# Editing a nanobody against a YlxR family protein

The target is a YlxR family protein from an unclassified Eggerthella, possibly a single domain of it: MEKRTKQRTCIECRKACQKGELIRIVRTPDGQVEYDPSGKANGRGAYLCSLACLEKALQTHKLDKALRMKVNEEDNERIAQEVMSAVLD

The starting nanobody, numbered sequentially like the target, is: EVQLQESGGGLVQAGGSLRLSCAASGSISDDSIYGWYRQAPGKQREVVAVIFSSASTFYVDSVKGRFTISRDNAKNTVYLQMNSLKPEDTAVYYCNVYYETARGYNEWGKGTLVTVSS

Modelled complex:
Amino acid sequence: MEKRTKQRTCIECRKACQKGELIRIVRTPDGQVEYDPSGKANGRGAYLCSLACLEKALQTHKLDKALRMKVNEEDNERIAQEVMSAVLD
Amino acid sequence: EVQLQESGGGLVQAGGSLRLSCAASGSISDDSIYGWYRQAPGKQREVVAVIFSSASTFYVDSVKGRFTISRDNAKNTVYLQMNSLKPEDTAVYYCNVYYETARGYNEWGKGTLVTVSS
């Protein structure tokens, strides 16, 4: 039996990818928005397949709908910094 | 294979300006993302600015309004205009290219030293 891998859909380009290949942004139970590199943080997740998709989603406010909250500009900027730092190193 | 060469670093007084250049050689795809990163002594490398193929940009808060990233696709060159420099901007600045279609693949330049004296 092949081990099943979970798939999620990128909120920007709508492509389905394996969960471990996606960038996960989470709304935590206390209402904070965070980059979740582990994929295991509690909360509602939004997934993006690439940095370009993340950038477009931030510009067009797609995280707001996906996380069911207003994501302010300070949170958008922090998320971008965290992901860009983590993906490259 | 892509090779990156930075230039334009040096010693400058606080309040001054420098323009860094990063020339890319080799085959560059249209979906490339360029970035400038920096590493101060004893610190971890941090993102400074990123420019996407769409020309959209990102800046870390500490450099917003002072630094400008730009790219010239015809020359395969990315620039960082650094204005109103502060001693805390002292670091080795690295150019990076990242490819969306080869997730996780990137190349780094060798770095150029920027020293800002008070």

All structures and effects described here come from computational prediction of the interface, not from measurement.

## Trial 1: Tyr99 to Phe, Arg103 to Ile

Changing the binder's Tyr99 to Phe and Arg103 to Ile, both in CDR3, is predicted to be harmful. Tyr99 has no steady target contact, and Arg103 only grazes the target's Gly20 and Glu21. The variant cannot be placed reliably, which such sparse contacts do not explain. The starting design stays.

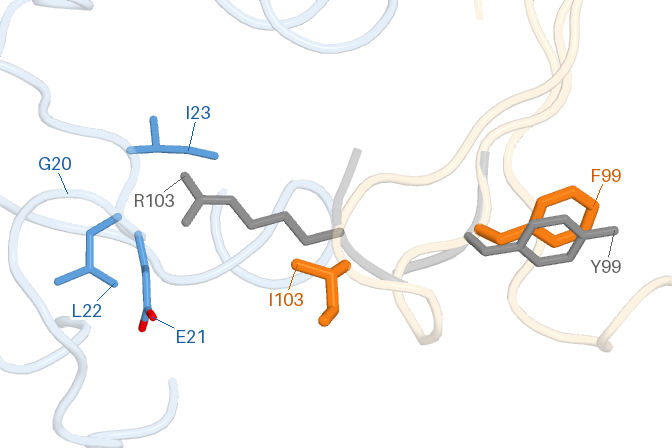
Arg103 to Ile and Tyr99 to Phe near target Gly20 and Glu21, with old side chains gray, new ones orange and target residues blue. Only one of the repeated predictions is pictured each time, with dashes for its possible hydrogen bonds; the text counts only contacts that most of the models share.

## Trial 2: Ile33 to Thr, Phe58 to Arg

Ile33 to Thr in CDR1, with Phe58 to Arg in CDR2, is predicted to be helpful. Phe58 lies against the target's helical Ala80, Gln81 and Met84. Arg58 still covers Ala80 and Met84, and adds salt bridges to target Glu55 and Glu77, plausibly because a long chain with a charged tip suits a greasy patch flanked by acids. Thr33 largely gives up Ile33's contact with target Leu51. The pose shifts too, so the credit cannot be divided. Both edits carry forward.

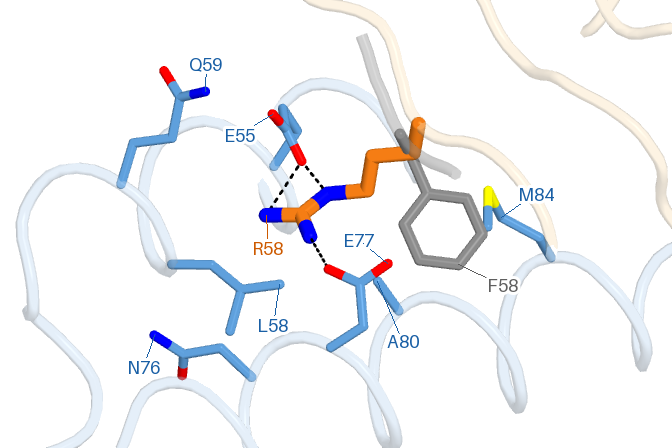
Phe58 to Arg among target Glu55, Glu77, Ala80 and Met84.

## Trial 3: Arg58 to Val, Arg103 to Asn

The binder's Arg58 to Val and Arg103 to Asn are together predicted to be very harmful, and are dropped. No trustworthy pose emerges. Valine cannot replace Arg58's salt bridges, while Arg103 had been resting on target Glu21 and hydrogen bonding to the Gly20 backbone. Either loss could matter.

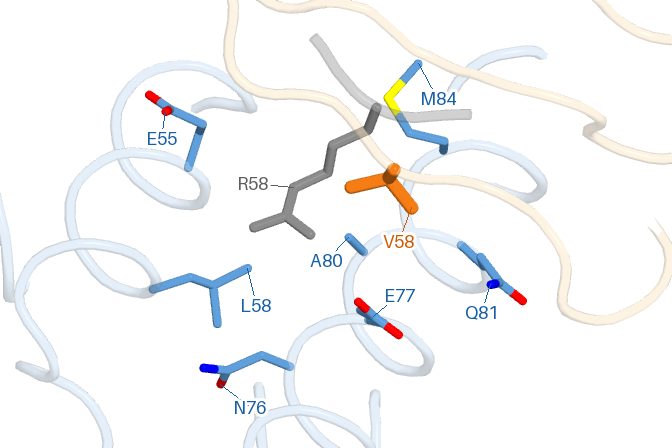
Arg58 to Val beside target Glu55, Glu77 and Met84.

## Trial 4: Ser32 to Asp, Gly104 to Arg

Ser32 to Asp in CDR1 and Gly104 to Arg in CDR3 make a pair that is predicted to be helpful. Neither original residue holds the target steadily, nor does Asp32, and Arg104 just brushes target Gly20, Glu21 and Leu22. The neighbouring binder Arg103, however, gains a salt bridge to Glu21, so the benefit may be indirect, perhaps through the shape of CDR3. This becomes the best design so far.

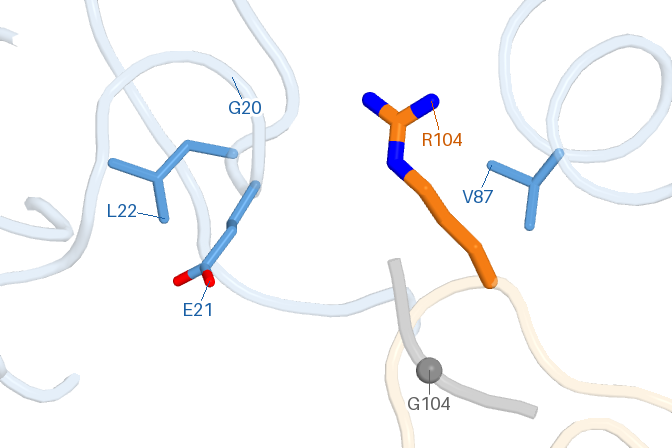
Gly104 to Arg near target Gly20, Glu21 and Leu22.

## Trial 5: Phe52 to Trp, Ser56 to Asn, Tyr59 to Val

In CDR2, the combination of Phe52 to Trp, Ser56 to Asn and Tyr59 to Val is predicted to be severely harmful. Phe52 sits against target Leu51, Glu55 and Met84, Ser56 hydrogen bonds to Glu55, and Tyr59 skims Glu77. Tryptophan may be too bulky here, but with no reliable pose that remains a guess. None is kept.

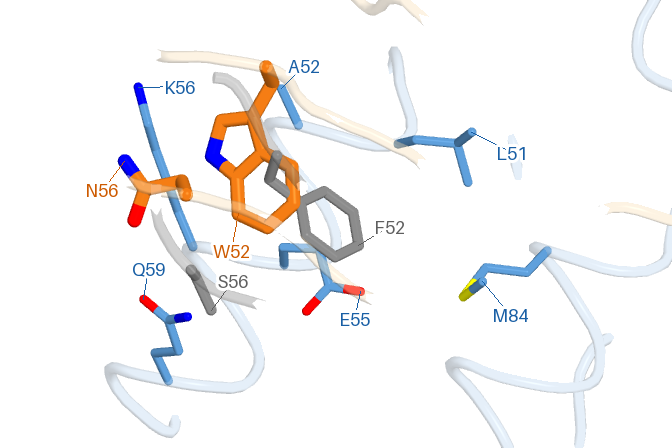
Phe52 to Trp and Ser56 to Asn near target Leu51, Glu55 and Met84.

## Trial 6: Glu100 to Ala, Arg103 to Ile

Replacing CDR3's Glu100 with Ala and Arg103 with Ile is predicted to be harmful. Glu100 hydrogen bonds to target Ser50 and the Ala52 backbone, whereas alanine makes no lasting contact. Ile103 lies against target Cys17, Glu21 and Cys49, but lacks arginine's salt bridge to Glu21 and hydrogen bond to the Cys49 backbone. The new packing apparently does not repay the lost polar contacts, and the pair is discarded.

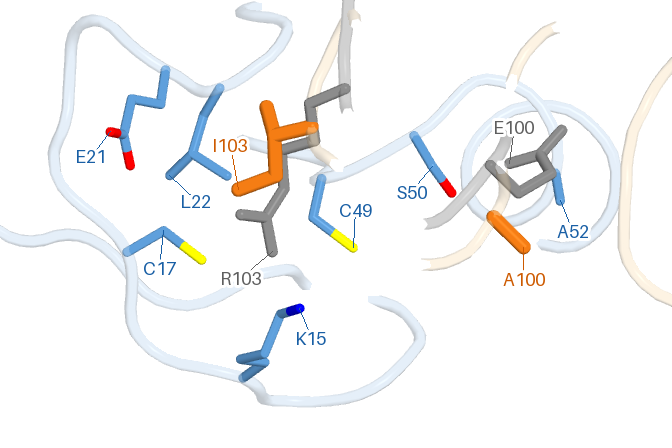
Arg103 to Ile and Glu100 to Ala near target Glu21, Cys49, Ser50 and Ala52.

## Trial 7: Tyr98 to Leu, Glu100 to Asp

Tyr98 to Leu with Glu100 to Asp, again in CDR3, is predicted to be harmful. Tyr98 spans target Ser50, Leu51 and Val87, while leucine reaches only Val87. Asp100, a carbon shorter than glutamate, loses the hydrogen bonds to target Ser50 and Ala52. The pose shifts, and binder Arg103 parts from Glu21, suggesting a loosened loop. The best design so far is unchanged.

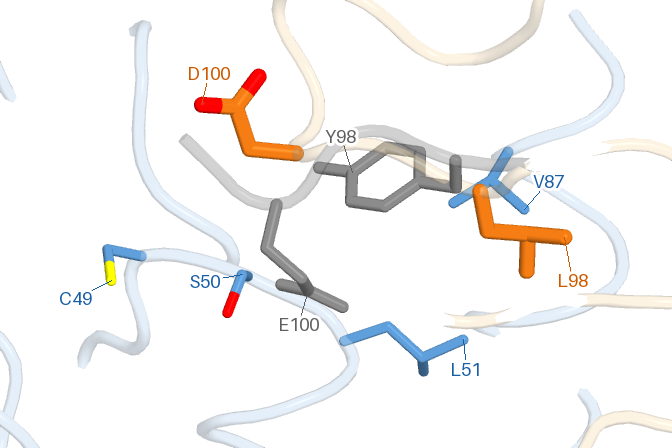
Glu100 to Asp and Tyr98 to Leu near target Ser50, Leu51 and Val87, with the old binder laid onto the new pose.

## Trial 8: Val50 to Tyr, Tyr59 to Gln

For the CDR2 edits Val50 to Tyr and Tyr59 to Gln, the effect is predicted to be harmful. Tyr50 meets target Met84 as valine does, gaining no new partner for its bulk, and Gln59 loses tyrosine's faint touch on target Glu77. These small changes explain little, though binder Arg103 also loses its salt bridge to Glu21. Neither edit stays.

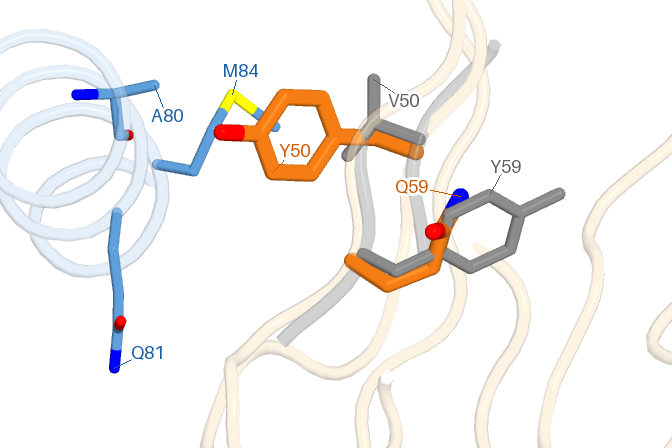
Val50 to Tyr and Tyr59 to Gln near target Ala80, Gln81 and Met84.

## Trial 9: Arg58 to Tyr, Glu100 to Ala

Combining Arg58 to Tyr with Glu100 to Ala in the binder is predicted to be very harmful. The edits remove CDR2's charge pairing with target Glu55 and Glu77 and the side chain that bonds CDR3 to Ser50. Weakening both loops at once may be why no dependable pose is found. Both are rejected.

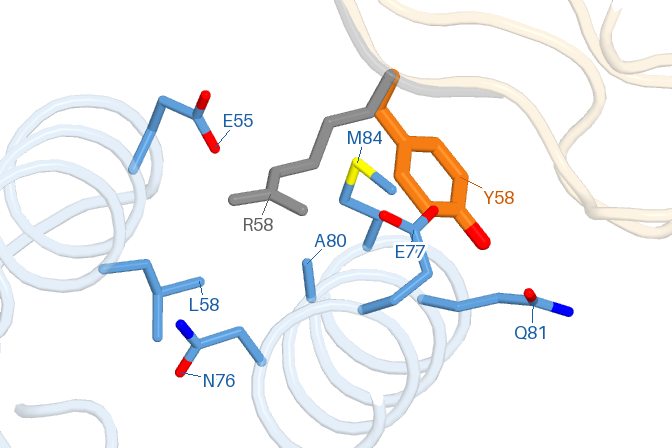
Arg58 to Tyr near target Glu55, Glu77 and Met84, with the variant laid onto the earlier design's pose.

## Trial 10: Ser56 to Asn, Arg103 to Lys

Ser56 to Asn in CDR2 and Arg103 to Lys in CDR3 are jointly predicted to be harmful. Asn56 preserves serine's contacts with target Glu55. Lys103 hydrogen bonds to the backbones of target Glu21 and Cys49 but does not reproduce arginine's salt bridge. That is the more visible loss, and it suggests that charge alone cannot stand in for arginine's geometry. The pair is set aside.

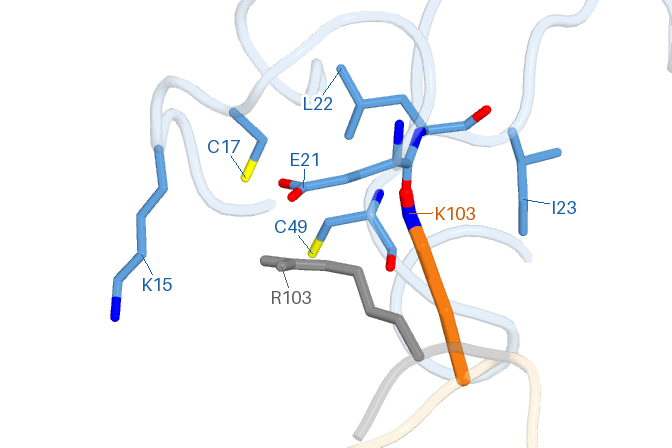
Arg103 to Lys near target Glu21 and Cys49.

## Trial 11: Phe52 to Arg, Arg58 to Tyr

Changing CDR2's Phe52 to Arg and Arg58 to Tyr is predicted to be harmful. The nanobody docks differently: Arg52 reaches target Ser85 and Leu88, while Tyr58 lies on Leu51 and Val87 and hydrogen bonds to the Ala52 backbone. Moving the arginine evidently does not preserve the salt bridges to Glu55 and Glu77. Neither edit is adopted.

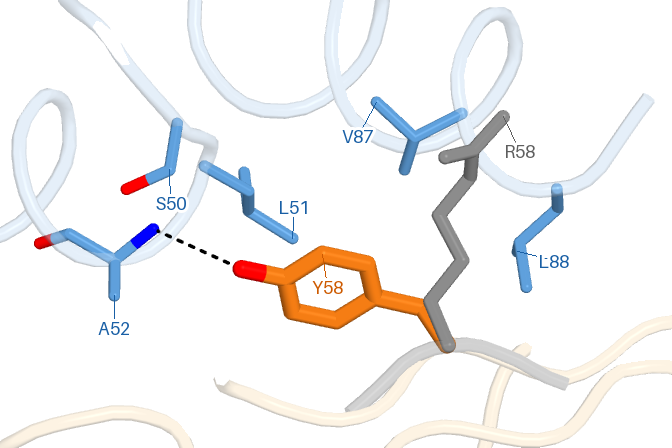
Arg58 to Tyr near target Leu51, Ala52 and Val87, with the old binder laid onto the new pose.

## Trial 12: Arg58 to His, Tyr98 to Trp

The binder edits Arg58 to His and Tyr98 to Trp are predicted to be strongly harmful, and are not kept. The resulting pose is too uncertain to read. Histidine, shorter and mostly neutral, is probably a poor partner for target Glu55 and Glu77, and tryptophan may crowd tyrosine's place by Leu51 and Val87.

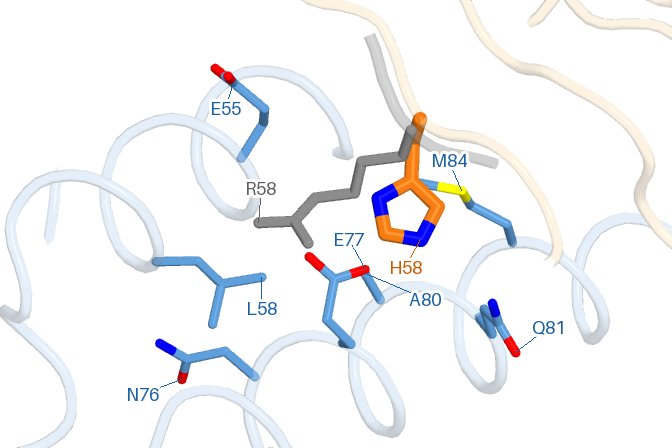
Arg58 to His among target Glu55, Glu77 and Met84.

## Trial 13: Tyr98 to Asn, Ala102 to Gly, Arg103 to Ile

Within CDR3, Tyr98 to Asn, Ala102 to Gly and Arg103 to Ile are together predicted to be helpful. Asn98 keeps tyrosine's contact with target Leu51 and adds a hydrogen bond to its backbone. Ile103 gives up the Glu21 salt bridge, settles against target Ile23 and Leu51, and pairs backbone to backbone with Cys49. Gly102 grazes Cys49 and Ser50, where alanine had no steady contact. Binder Trp108 gains target Val87, although Glu100 loses its earlier bonds.

Ile103 also appears in the harmful trials 1 and 6, so context seems to matter: a smaller residue at 98 and a flexible glycine may let it reach this hydrophobic patch. All three edits carry forward.

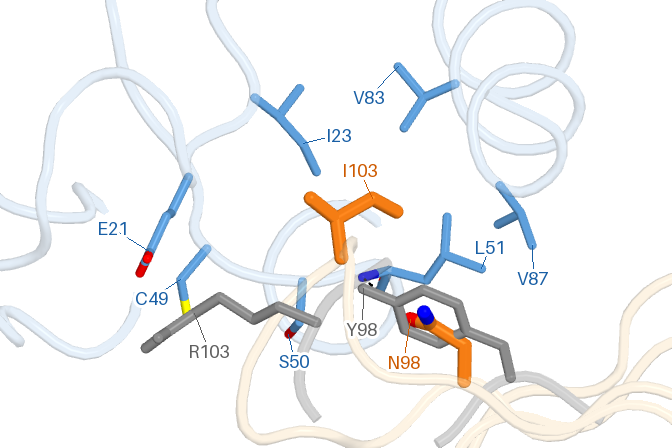
Arg103 to Ile and Tyr98 to Asn near target Ile23, Cys49 and Leu51.

## Trial 14: Ser56 to Asn, Arg58 to Asn

Putting Asn in place of both Ser56 and Arg58 in CDR2 is predicted to be very harmful. Asn56 still hydrogen bonds to target Glu55. Asn58 touches target Met84 and hydrogen bonds to Gln81, but the salt bridges to Glu55 and Glu77 are gone, which is the likeliest cost. The trial 13 design remains the best design so far.

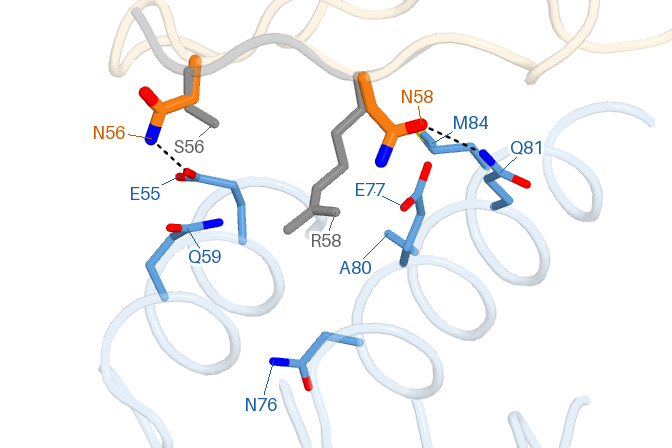
Arg58 to Asn and Ser56 to Asn near target Glu55, Glu77, Gln81 and Met84.

## Trial 15: Asp31 to Pro, Ile103 to Met

Asp31 to Pro in CDR1, alongside Ile103 to Met in CDR3, is predicted to be harmful. Proline loses aspartate's slight contact with target Ala52. Met103 retains target Ile23 and Leu51 and extends to Val83, but the backbone pairing with Cys49 disappears, as does binder Asn98's bond to Leu51. New CDR3 contacts with target Glu21 seem not to compensate, and both edits are dropped.

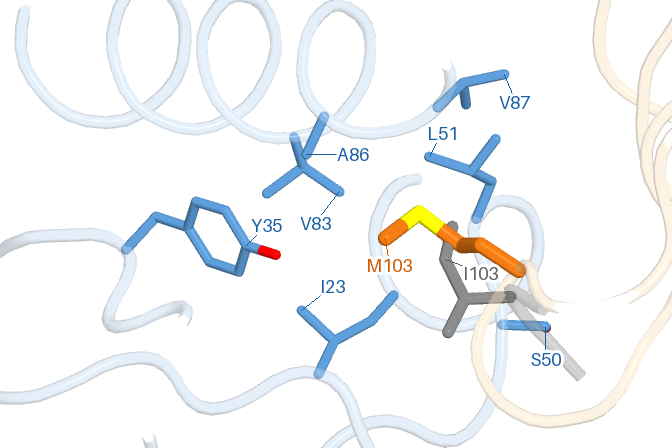
Ile103 to Met near target Ile23, Leu51 and Val83.

## Trial 16: Tyr59 to Ile, Asn98 to Lys, Gly102 to Leu

Tyr59 to Ile in CDR2, with Asn98 to Lys and Gly102 to Leu in CDR3, is predicted to be severely harmful. Ile59 keeps tyrosine's backbone hydrogen bond to target Gln81. Lys98 loses asparagine's hold on target Leu51, and Leu102 no longer approaches Cys49 and Ser50. Framework contacts with target Val87 and Leu88 also fall away, so the larger CDR3 residues may unseat the binder more widely. None is retained.

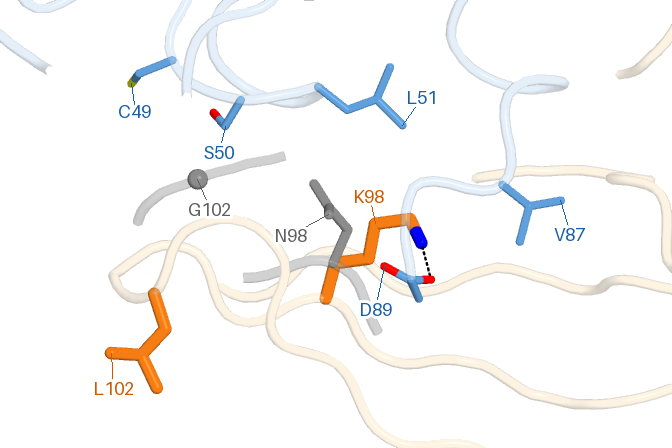
Asn98 to Lys and Gly102 to Leu near target Cys49, Ser50 and Leu51.

## Trial 17: Phe52 to Leu, Asn98 to Glu

The binder's Phe52 to Leu and Asn98 to Glu are predicted to be very harmful as a pair, leaving no credible pose. Both original residues contact target Leu51. Leucine offers less surface than the ring, and glutamate lacks the side-chain amide that can donate a hydrogen bond, so either could be responsible. The edits are discarded.

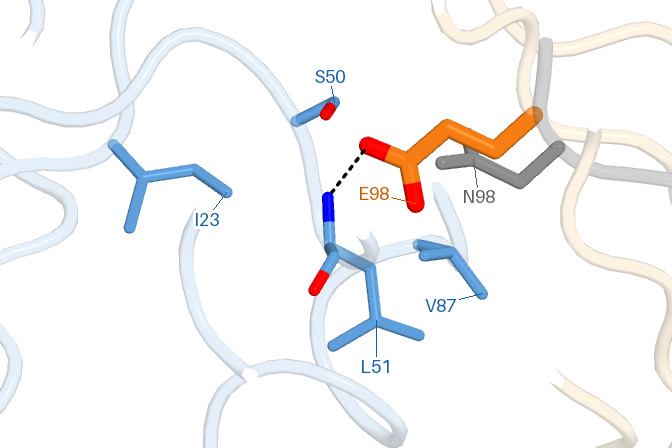
Asn98 to Glu near target Ser50, Leu51 and Val87.

## Trial 18: Val50 to Ile, Gly102 to Arg, Tyr105 to Phe

Val50 to Ile in CDR2, plus Gly102 to Arg and Tyr105 to Phe in CDR3, is predicted to be strongly harmful. Ile50 stays on target Met84, and Phe105 loses tyrosine's marginal contact with target Glu21. Arg102 gains a salt bridge to Glu21, but binder Asn98 and Ile103 lose their bonds to the Leu51 and Cys49 backbones. Those bonds may depend on a loop shape that glycine permits. These edits are not kept.

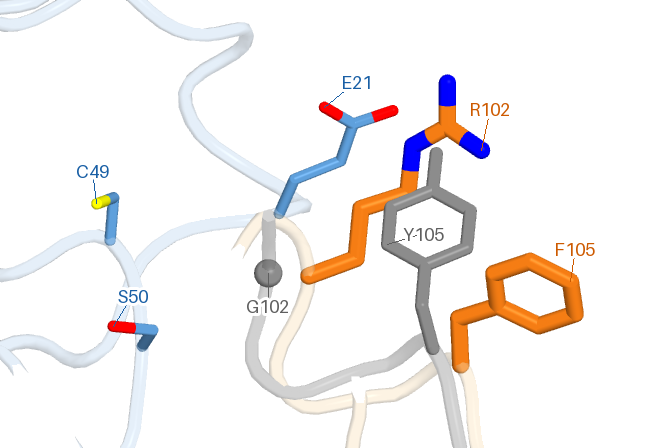
Gly102 to Arg and Tyr105 to Phe near target Glu21, Cys49 and Ser50.

## What this target wants from a binder

The best design overall comes from trial 13 and carries Asp32, Thr33, Arg58, Asn98, Gly102, Ile103 and Arg104. Its interface is confidently modelled and predicted to be far better than the starting one.

Its sequence is: EVQLQESGGGLVQAGGSLRLSCAASGSISDDDTYGWYRQAPGKQREVVAVIFSSASTRYVDSVKGRFTISRDNAKNTVYLQMNSLKPEDTAVYYCNVNYETGIRYNEWGKGTLVTVSS

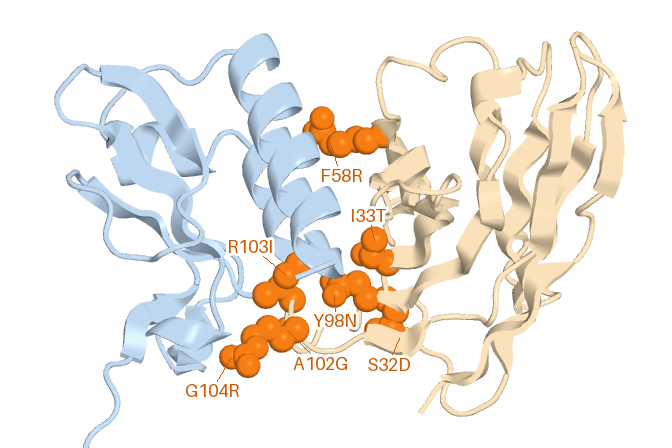
The final complex, with the target pale blue, the binder pale orange and side chains that differ from the start as orange spheres.

Because the edits come in groups, preferences at individual positions are inferences. In CDR2, the predictions favor Arg58, long enough to cover target Ala80 and Met84 and charged to pair with Glu55 and Glu77. Around it they favor the binder's compact Val50 on Met84, aromatic Phe52 on Leu51 and Glu55, and small, polar Ser56 bonded to Glu55.

In CDR3, they favor a set of residues: Asn98 to bond to the target's Leu51 backbone, a flexible Gly102, and a hydrophobic Ile103 against target Ile23 and Leu51, with its backbone paired to Cys49. Binder Glu100 and Arg104 add contacts with target Ser50 and Glu21, respectively.

The unedited framework contributes too. Binder Tyr37, Arg45 and Trp108 cover the hydrophobic patch of target Val87 and Leu88, Tyr37 bonds to the Met84 backbone, and Lys64 pairs with Glu77.

The predictions argue against replacing the binder's Arg58 or Phe52, putting a charge at 98, or enlarging 102. They also disfavor gaining a salt bridge or extra packing at the expense of CDR3's hydrogen bonds to the target backbone.